Biochemist: What surface does the binder cover on this cyanobacterial chromophore lyase, CpcS/CpeS?

The target: MEFHHLSQLLAHHWGTWICQRTRFYLDGTPANHGKAQLEITGLSPDHAPPPLGILLTWHENNRPVGSTTLTFDLDSPQFSQNHRADTSQGGHYTWSKTGVLELTLPLLSGQKVVERLWFASANLRLRTVRVRGANGLESVAFYSDIRRVTPS

The starting minibinder, 79 residues long: MSERDERDREREEKLREILRSRARAVLAAIRQVLEETREILRENGLLSPEVLEQIRDQLTEIEDEWLESLKEEYRRERR

A model of the two together, with the target as the first chain:
Amino acid sequence: MEFHHLSQLLAHHWGTWICQRTRFYLDGTPANHGKAQLEITGLSPDHAPPPLGILLTWHENNRPVGSTTLTFDLDSPQFSQNHRADTSQGGHYTWSKTGVLELTLPLLSGQKVVERLWFASANLRLRTVRVRGANGLESVAFYSDIRRVTPS
Amino acid sequence: MSERDERDREREEKLREILRSRARAVLAAIRQVLEETREILRENGLLSPEVLEQIRDQLTEIEDEWLESLKEEYRRERR
């Protein structure tokens, strides 16, 4: 599928996803596995020019456990990440017509998080998350997000 | 052979062993991610040669980056 606008790509992320994660720590810390349900929706624009973005809501045992809002600037490769309206973090993004989205987020700790997302098929969203510290790559997480089809 | 030369050789050999050990850890981690992801995708009917190649390409990129980070650390420690 080819995307002509960032808004079209972001809308393709909408839905309910079953996410399975494996995270590895390259210092010998044991790997861990996680599973969660992720709901992704658009932002509700007020009648002013709305920010372009998505709301991600995480669920465990059918209960919300957190949310994140991503907003994207169309005039520069900048995005903002807000967790429960607590703190805003700024980063840089790229995207492609084939639907690869890459998010780079420097943290206050001095670490840098690089997340790359793409669609291997209409119902399969794949992600890699690299955490880099002062001495290079510290951890890697790999996600496979499988779209839940809502019964009619 | 001076004591300084012997200490330099011993330090360099220790650094090489650390690099080799960390390289093995990277390879093991990549192999584990690939196997776990393959199983998850198989269980859900989403495994295909094209999807597997995409996953392998990304994991290879991660491995290369980590190995470059190790080489940079080795150069820094030798100075």
């Amino acid at each position: 599928m080819e995307f002509h606008h960032l808004s079209q790509l972001l809308a393709h992320h909408w839905g309910t996803w079953i996410c399975q994660r494996t995270r590895f720590y390259l210092d010998g810390t044991p790997a861990n596995h996680g599973k969660a349900q992720l709901e992704i929706t658009g932002l509700s624009p007020d009648h002013a020019p709305p920010p372009l973005g998505i709301l991600l809501t995480w669920h465990e045992n059918n209960r919300p456990v957190g949310s994140t809002t991503l907003t994207f600037d169309l005039d520069s490769p900048q995005f903002s990440q807000n967790h429960r309206a607590d703190t805003s973090q700024g980063g840089h993004y790229t995207w492609s017509k084939t639907g690869v989205l890459e998010l780079t987020l420097p943290l206050l700790s001095g670490q840098k998080v690089v997340e790359r997302l793409w669609f291997a098929s209409a119902n399969l969203r794949l992600r890699t998350v690299r955490v880099r510290g002062a001495n290079g790559l510290e951890s890697v997480a790999f996600y496979s997000d499988i779209r839940r089809v809502t019964p009619s | 052979m001076s004591e300084r030369d012997e200490r330099d050789r011993e330090r360099e050999e220790k650094l090489r062993e650390i690099l080799r050990s960390r390289a093995r850890a990277v390879l093991a981690a990549i192999r584990q991610v690939l196997e776990e992801t393959r199983e998850i995708l198989r269980e859900n009917g989403l495994l295909s040669p094209e999807v597997l190649e995409q996953i392998r390409d990304q994991l290879t990129e991660i491995e290369d980056e980590w190995l470059e980070s190790l080489k940079e650390e080795y150069r820094r420690e030798r100075r």

Structural biologist: Two binder helices lie across a face of strands and adjoining loops, with hydrophobic patches and a cluster of arginines. Every structure here, and every verdict on binding, comes from computation rather than measurement.

Biochemist: How does a candidate with I62R/E65H fare?

Structural biologist: The modelled interaction gets weaker. On helix 2, Ile62 sits against the target's Thr128 and Val140, while Glu65 forms salt bridges with target Arg130 and Arg132. The candidate has no reliable placement. Shifting toward positive charge beside arginines may hurt, but neither replacement can be blamed individually.

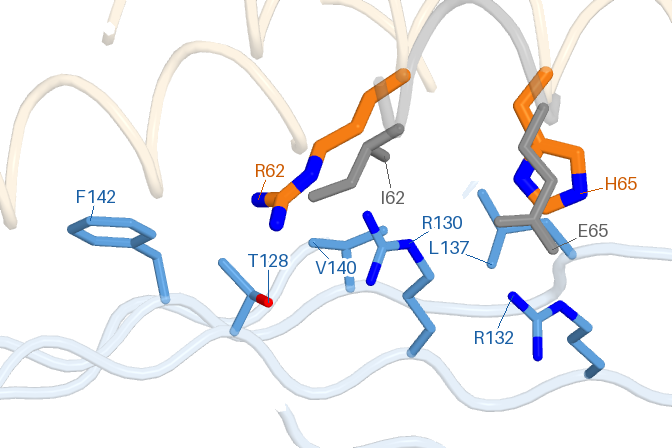
I62R/E65H overlaid on the earlier pose near Thr128, Arg130, Arg132 and Val140, with old side chains gray, new ones orange and target residues blue. Dashes in these pictures mark polar contacts in a single prediction; the discussion ignores those that don't recur across predictions.

Biochemist: And I62S?

Structural biologist: It comes out behind in the prediction, with its docking uncertain. Serine, like arginine, probably cannot supply isoleucine's compact hydrophobic cover for the target's Thr128 and Val140.

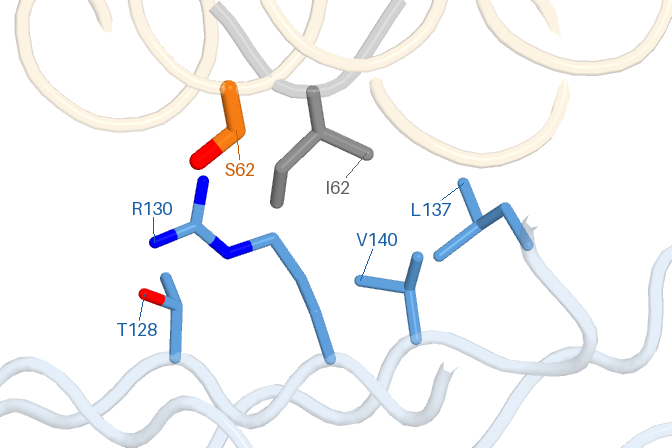
I62S beside target Thr128 and Val140.

Biochemist: What about Q54R?

Structural biologist: Predicted affinity falls. Gln54, on helix 2, rests against the target's Ala120. A long, charged arginine may fit poorly there, though no trustworthy pose emerges to show it.

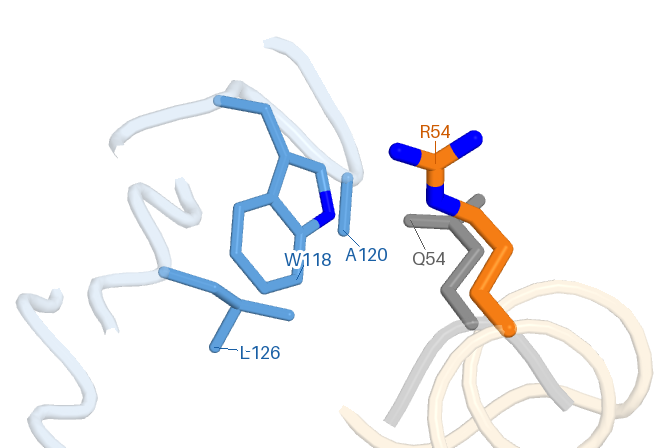
Q54R overlaid on the earlier pose, near target Trp118 and Ala120.

Biochemist: What does I55M do?

Structural biologist: It is predicted to weaken binding. Ile55, also on helix 2, meets the target's Leu126. Methionine is hydrophobic too, so branching and rigidity may matter, but the candidate's position is unresolved.

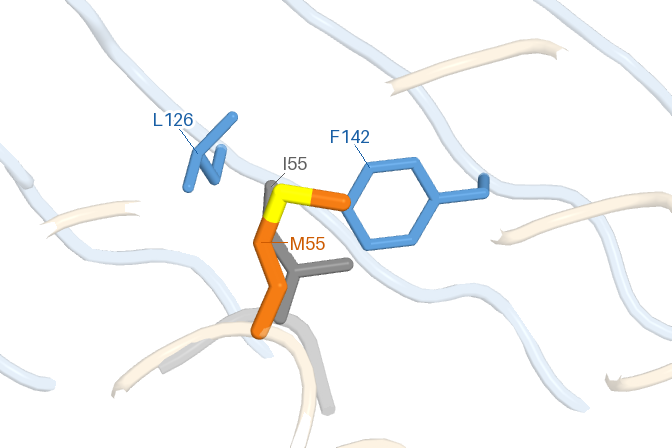
I55M overlaid on the earlier pose, near target Leu126 and Phe142.

Biochemist: How about E65L?

Structural biologist: That replacement is predicted to be deleterious, and the model settles on no convincing arrangement. Leucine cannot form salt bridges with the target's Arg130 and Arg132, so the missing negative charge is the likely cause.

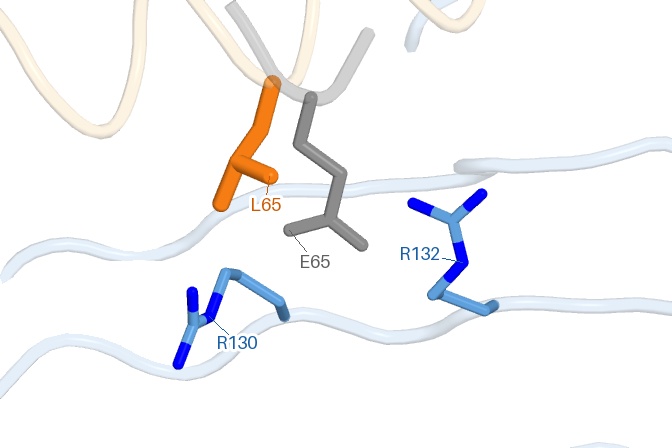
E65L beside target Arg130 and Arg132.

Biochemist: And V51L?

Structural biologist: The modelled interaction weakens. Val51, early in helix 2, lies against the target's Ala120. The larger leucine might crowd that spot, a guess given that its complex is poorly defined.

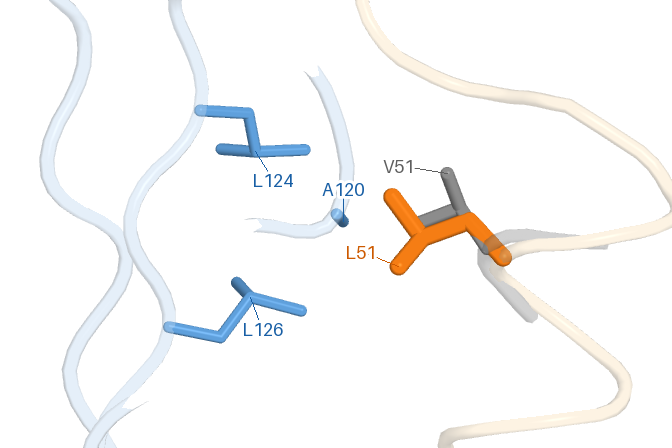
V51L overlaid on the earlier pose, near target Ala120, Leu124 and Leu126.

Biochemist: What happens with E61D?

Structural biologist: Predicted affinity rises, and this candidate displaces the starting design as the incumbent. Glu61, on helix 2, forms salt bridges with the target's Arg116 and Arg130. The shorter aspartate keeps the charge but has no lasting partner, and binder Ile62 loses touch with target Thr128. The contacts don't explain the gain.

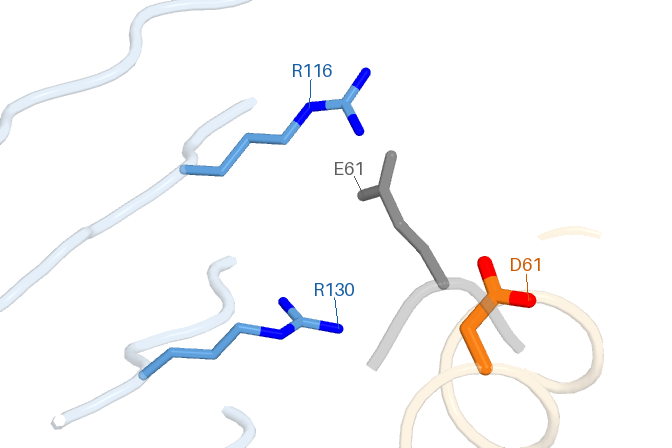
E61D near target Arg116 and Arg130.

Biochemist: What does I40R do on that background?

Structural biologist: It is predicted to strengthen binding greatly, and it stays. Ile40, on helix 1, leans on the target's Gln20 and Ile146. Arginine preserves those contacts and adds hydrogen bonds to the backbone of target Ile18 and Ser144, and to the Ser144 side chain. Its long stem and polar tip seem to suit this mixed surface. Elsewhere, binder Arg76 gains a hydrogen bond to the backbone of target Asn135, while binder Arg22 loses one to that of Leu26.

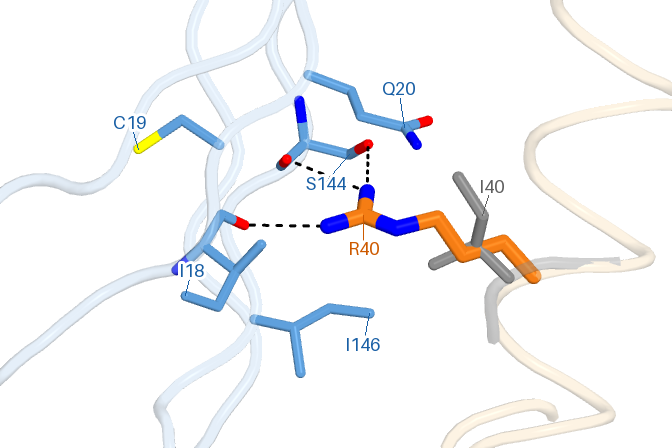
I40R among target Ile18, Gln20, Ser144 and Ile146.

Biochemist: And E65R?

Structural biologist: It comes out far behind the incumbent in the prediction. Glutamate's salt bridges and its contact with target Leu137 disappear. Arginine still touches the target's Arg130, but brings like charge close to it and Arg116. Repulsion probably compounds the loss of the acid, which the histidine and leucine candidates also lack.

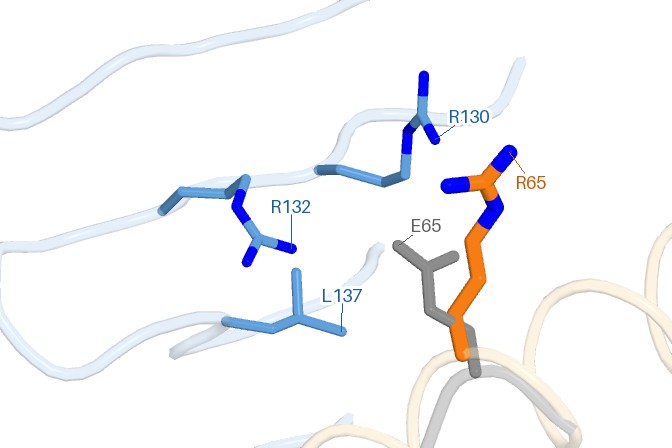
E65R beside target Arg130, Arg132 and Leu137.

Biochemist: What about R40S?

Structural biologist: The modelled interaction gets weaker. Serine hydrogen-bonds to the target's Gln20 but gives up arginine's bonds to Ile18 and Ser144 and its contact with Ile146. Binder Ile55 also leaves target Phe142. Polarity without reach appears insufficient.

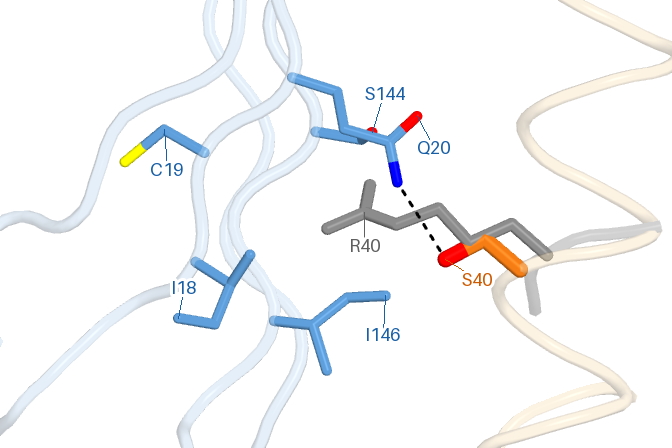
R40S among target Ile18, Gln20, Ser144 and Ile146.

Biochemist: How does R22H fare?

Structural biologist: Predicted affinity falls sharply. Arg22, on helix 1, only grazes the target loop of Leu26, Asp27 and Gly28. Histidine brushes Leu26 and Gly28, and binder Ser69 loses contact with Leu26. Such small differences hardly explain the drop, though positive charge near Asp27 may matter.

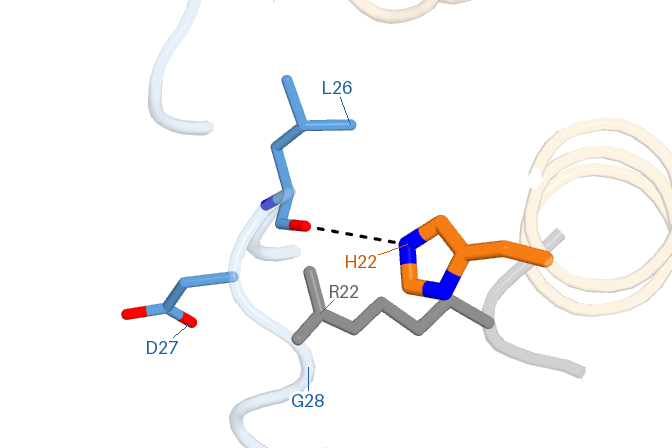
R22H beside target Leu26, Asp27 and Gly28.

Biochemist: And I30L/W66V together?

Structural biologist: The pair is predicted to be beneficial, giving a new incumbent. On helix 1, Leu30 meets the target's Phe24 just as isoleucine does. On helix 2, Trp66 spans target Phe24, Tyr25, Leu26 and Val140, whereas valine touches only Leu26. Binder Ser69 and Leu70 let go of that leucine, but Arg22 regains its hydrogen bond to the Leu26 backbone, and binder Val26 reaches Phe24. Less bulk may let helix 1 settle closer, although neither replacement can take the credit alone.

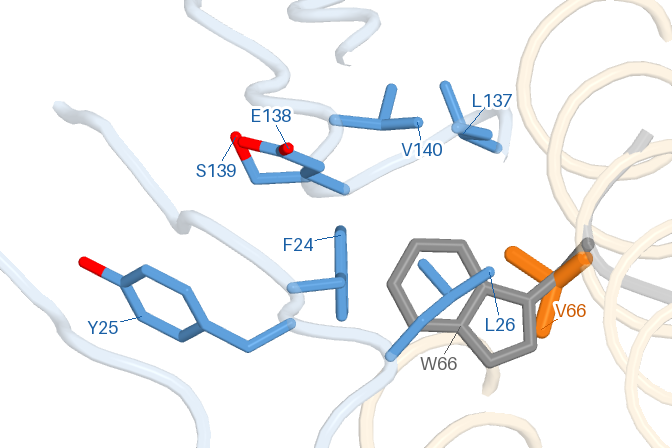
W66V near target Phe24, Tyr25, Leu26 and Val140.

Biochemist: What about L30F/Q54L?

Structural biologist: That candidate comes out behind in the prediction. Phe30 still meets the target's Phe24, and Leu54 its Ala120, but glutamine's hydrogen bond to target Trp118 is gone. Binder Ile55 gains target Leu126, while binder Val26 and Arg76 lose Phe24 and Asn135, respectively. Given the Q54R result, glutamine may be particularly suitable, but the bulkier Phe30 could equally be responsible.

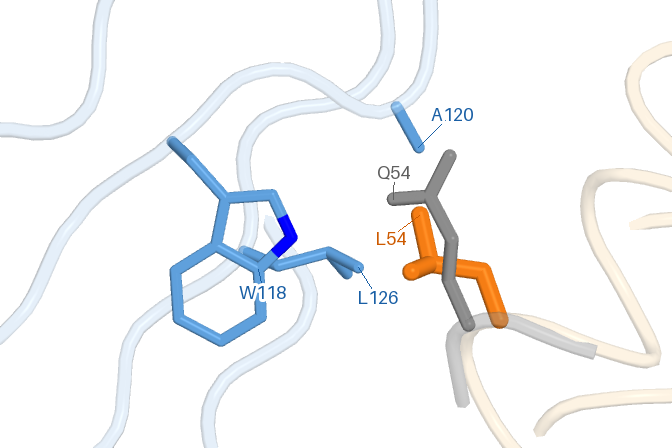
Q54L near target Trp118, Ala120 and Leu126.

Biochemist: What does E73Q do?

Structural biologist: It is predicted to be neutral, so the incumbent stands. Either side chain, late in helix 2, merely skims the target's Leu26, suggesting that the charge matters little. New contacts from binder Arg22, Ser69 and Leu70 to the target's loops bring no clear benefit.

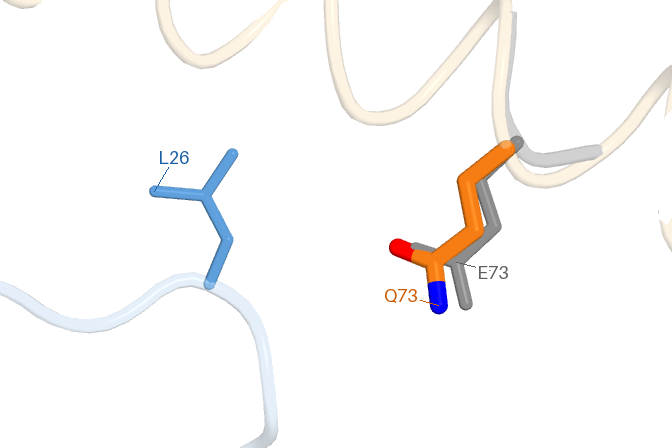
E73Q near target Leu26.

Biochemist: And A29G?

Structural biologist: Predicted affinity is about the same, and the replacement is not kept. Ala29, on helix 1, rests its methyl group on the target's Phe24; glycine scarcely reaches it. Binder Ile55 picks up target Leu126, which may compensate, or the methyl may simply contribute little.

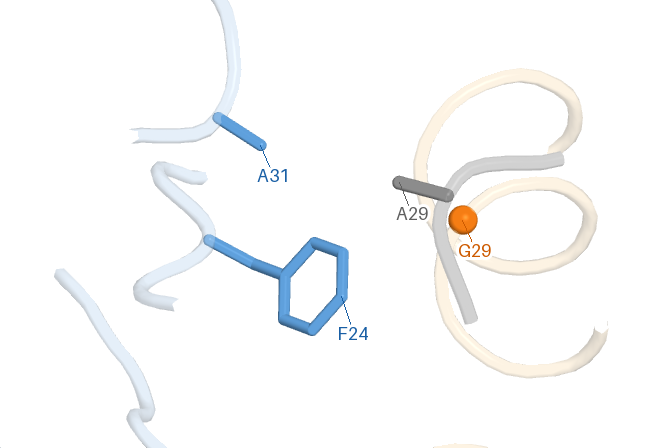
A29G near target Phe24 and Ala31.

Biochemist: What happens with R22E?

Structural biologist: The modelled interaction gets much weaker. In the incumbent, Arg22 hydrogen-bonds to the backbone of target Leu26 and lies along Asp27 and Gly28. Glutamate holds no stable contact, and binder Val26 loses target Phe24. Asp27 may repel the acid, but the histidine result suggests that losing arginine's length and charge is itself costly.

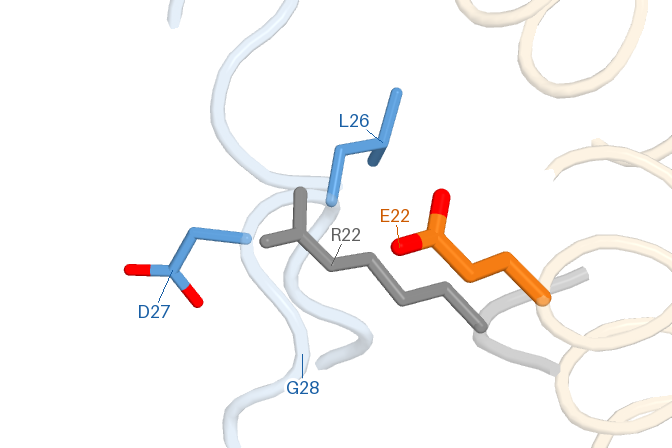
R22E beside target Leu26, Asp27 and Gly28.

Biochemist: Which design is best overall?

Structural biologist: The one carrying I30L/I40R/E61D/W66V. It comes out far ahead of the start in the prediction, with a confidently modelled interface.

Its sequence: MSERDERDREREEKLREILRSRARAVLAALRQVLEETRERLRENGLLSPEVLEQIRDQLTDIEDEVLESLKEEYRRERR

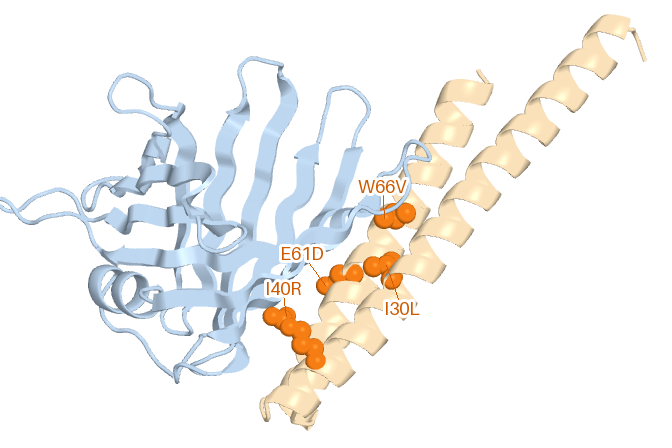
The final complex, with the target pale blue, the binder pale orange and side chains that differ from the start as orange spheres.

Biochemist: So what does this target want from a binder?

Structural biologist: The predictions favor a hydrophobic center with well-placed charges around it. Binder Val26, Leu30 and Val33 cover the target's Phe24, while Val33, Ile55 and Leu59 cover its Phe142. Binder Val51 and Ile62 supply branched hydrophobic side chains for target Ala120 and Val140.

Around them, the predictions favor arginine at binder position 40 for hydrogen bonds to the target's strands, arginine at 22 for its Leu26 loop, and glutamate at 65 facing its Arg130 and Arg132. Gln54, bonded to target Trp118, looks worth keeping. Aspartate is preferred at 61 for unclear reasons, and Leu30 with Val66 is supported only as a pair. Positions 29 and 73 tolerate the modest changes tried.

They argue against removing either binder arginine, neutralizing or reversing the charge at 65, and putting serine at 62 or arginine at 54. Even hydrophobic swaps, leucine at 51 or methionine at 55, are predicted to weaken binding.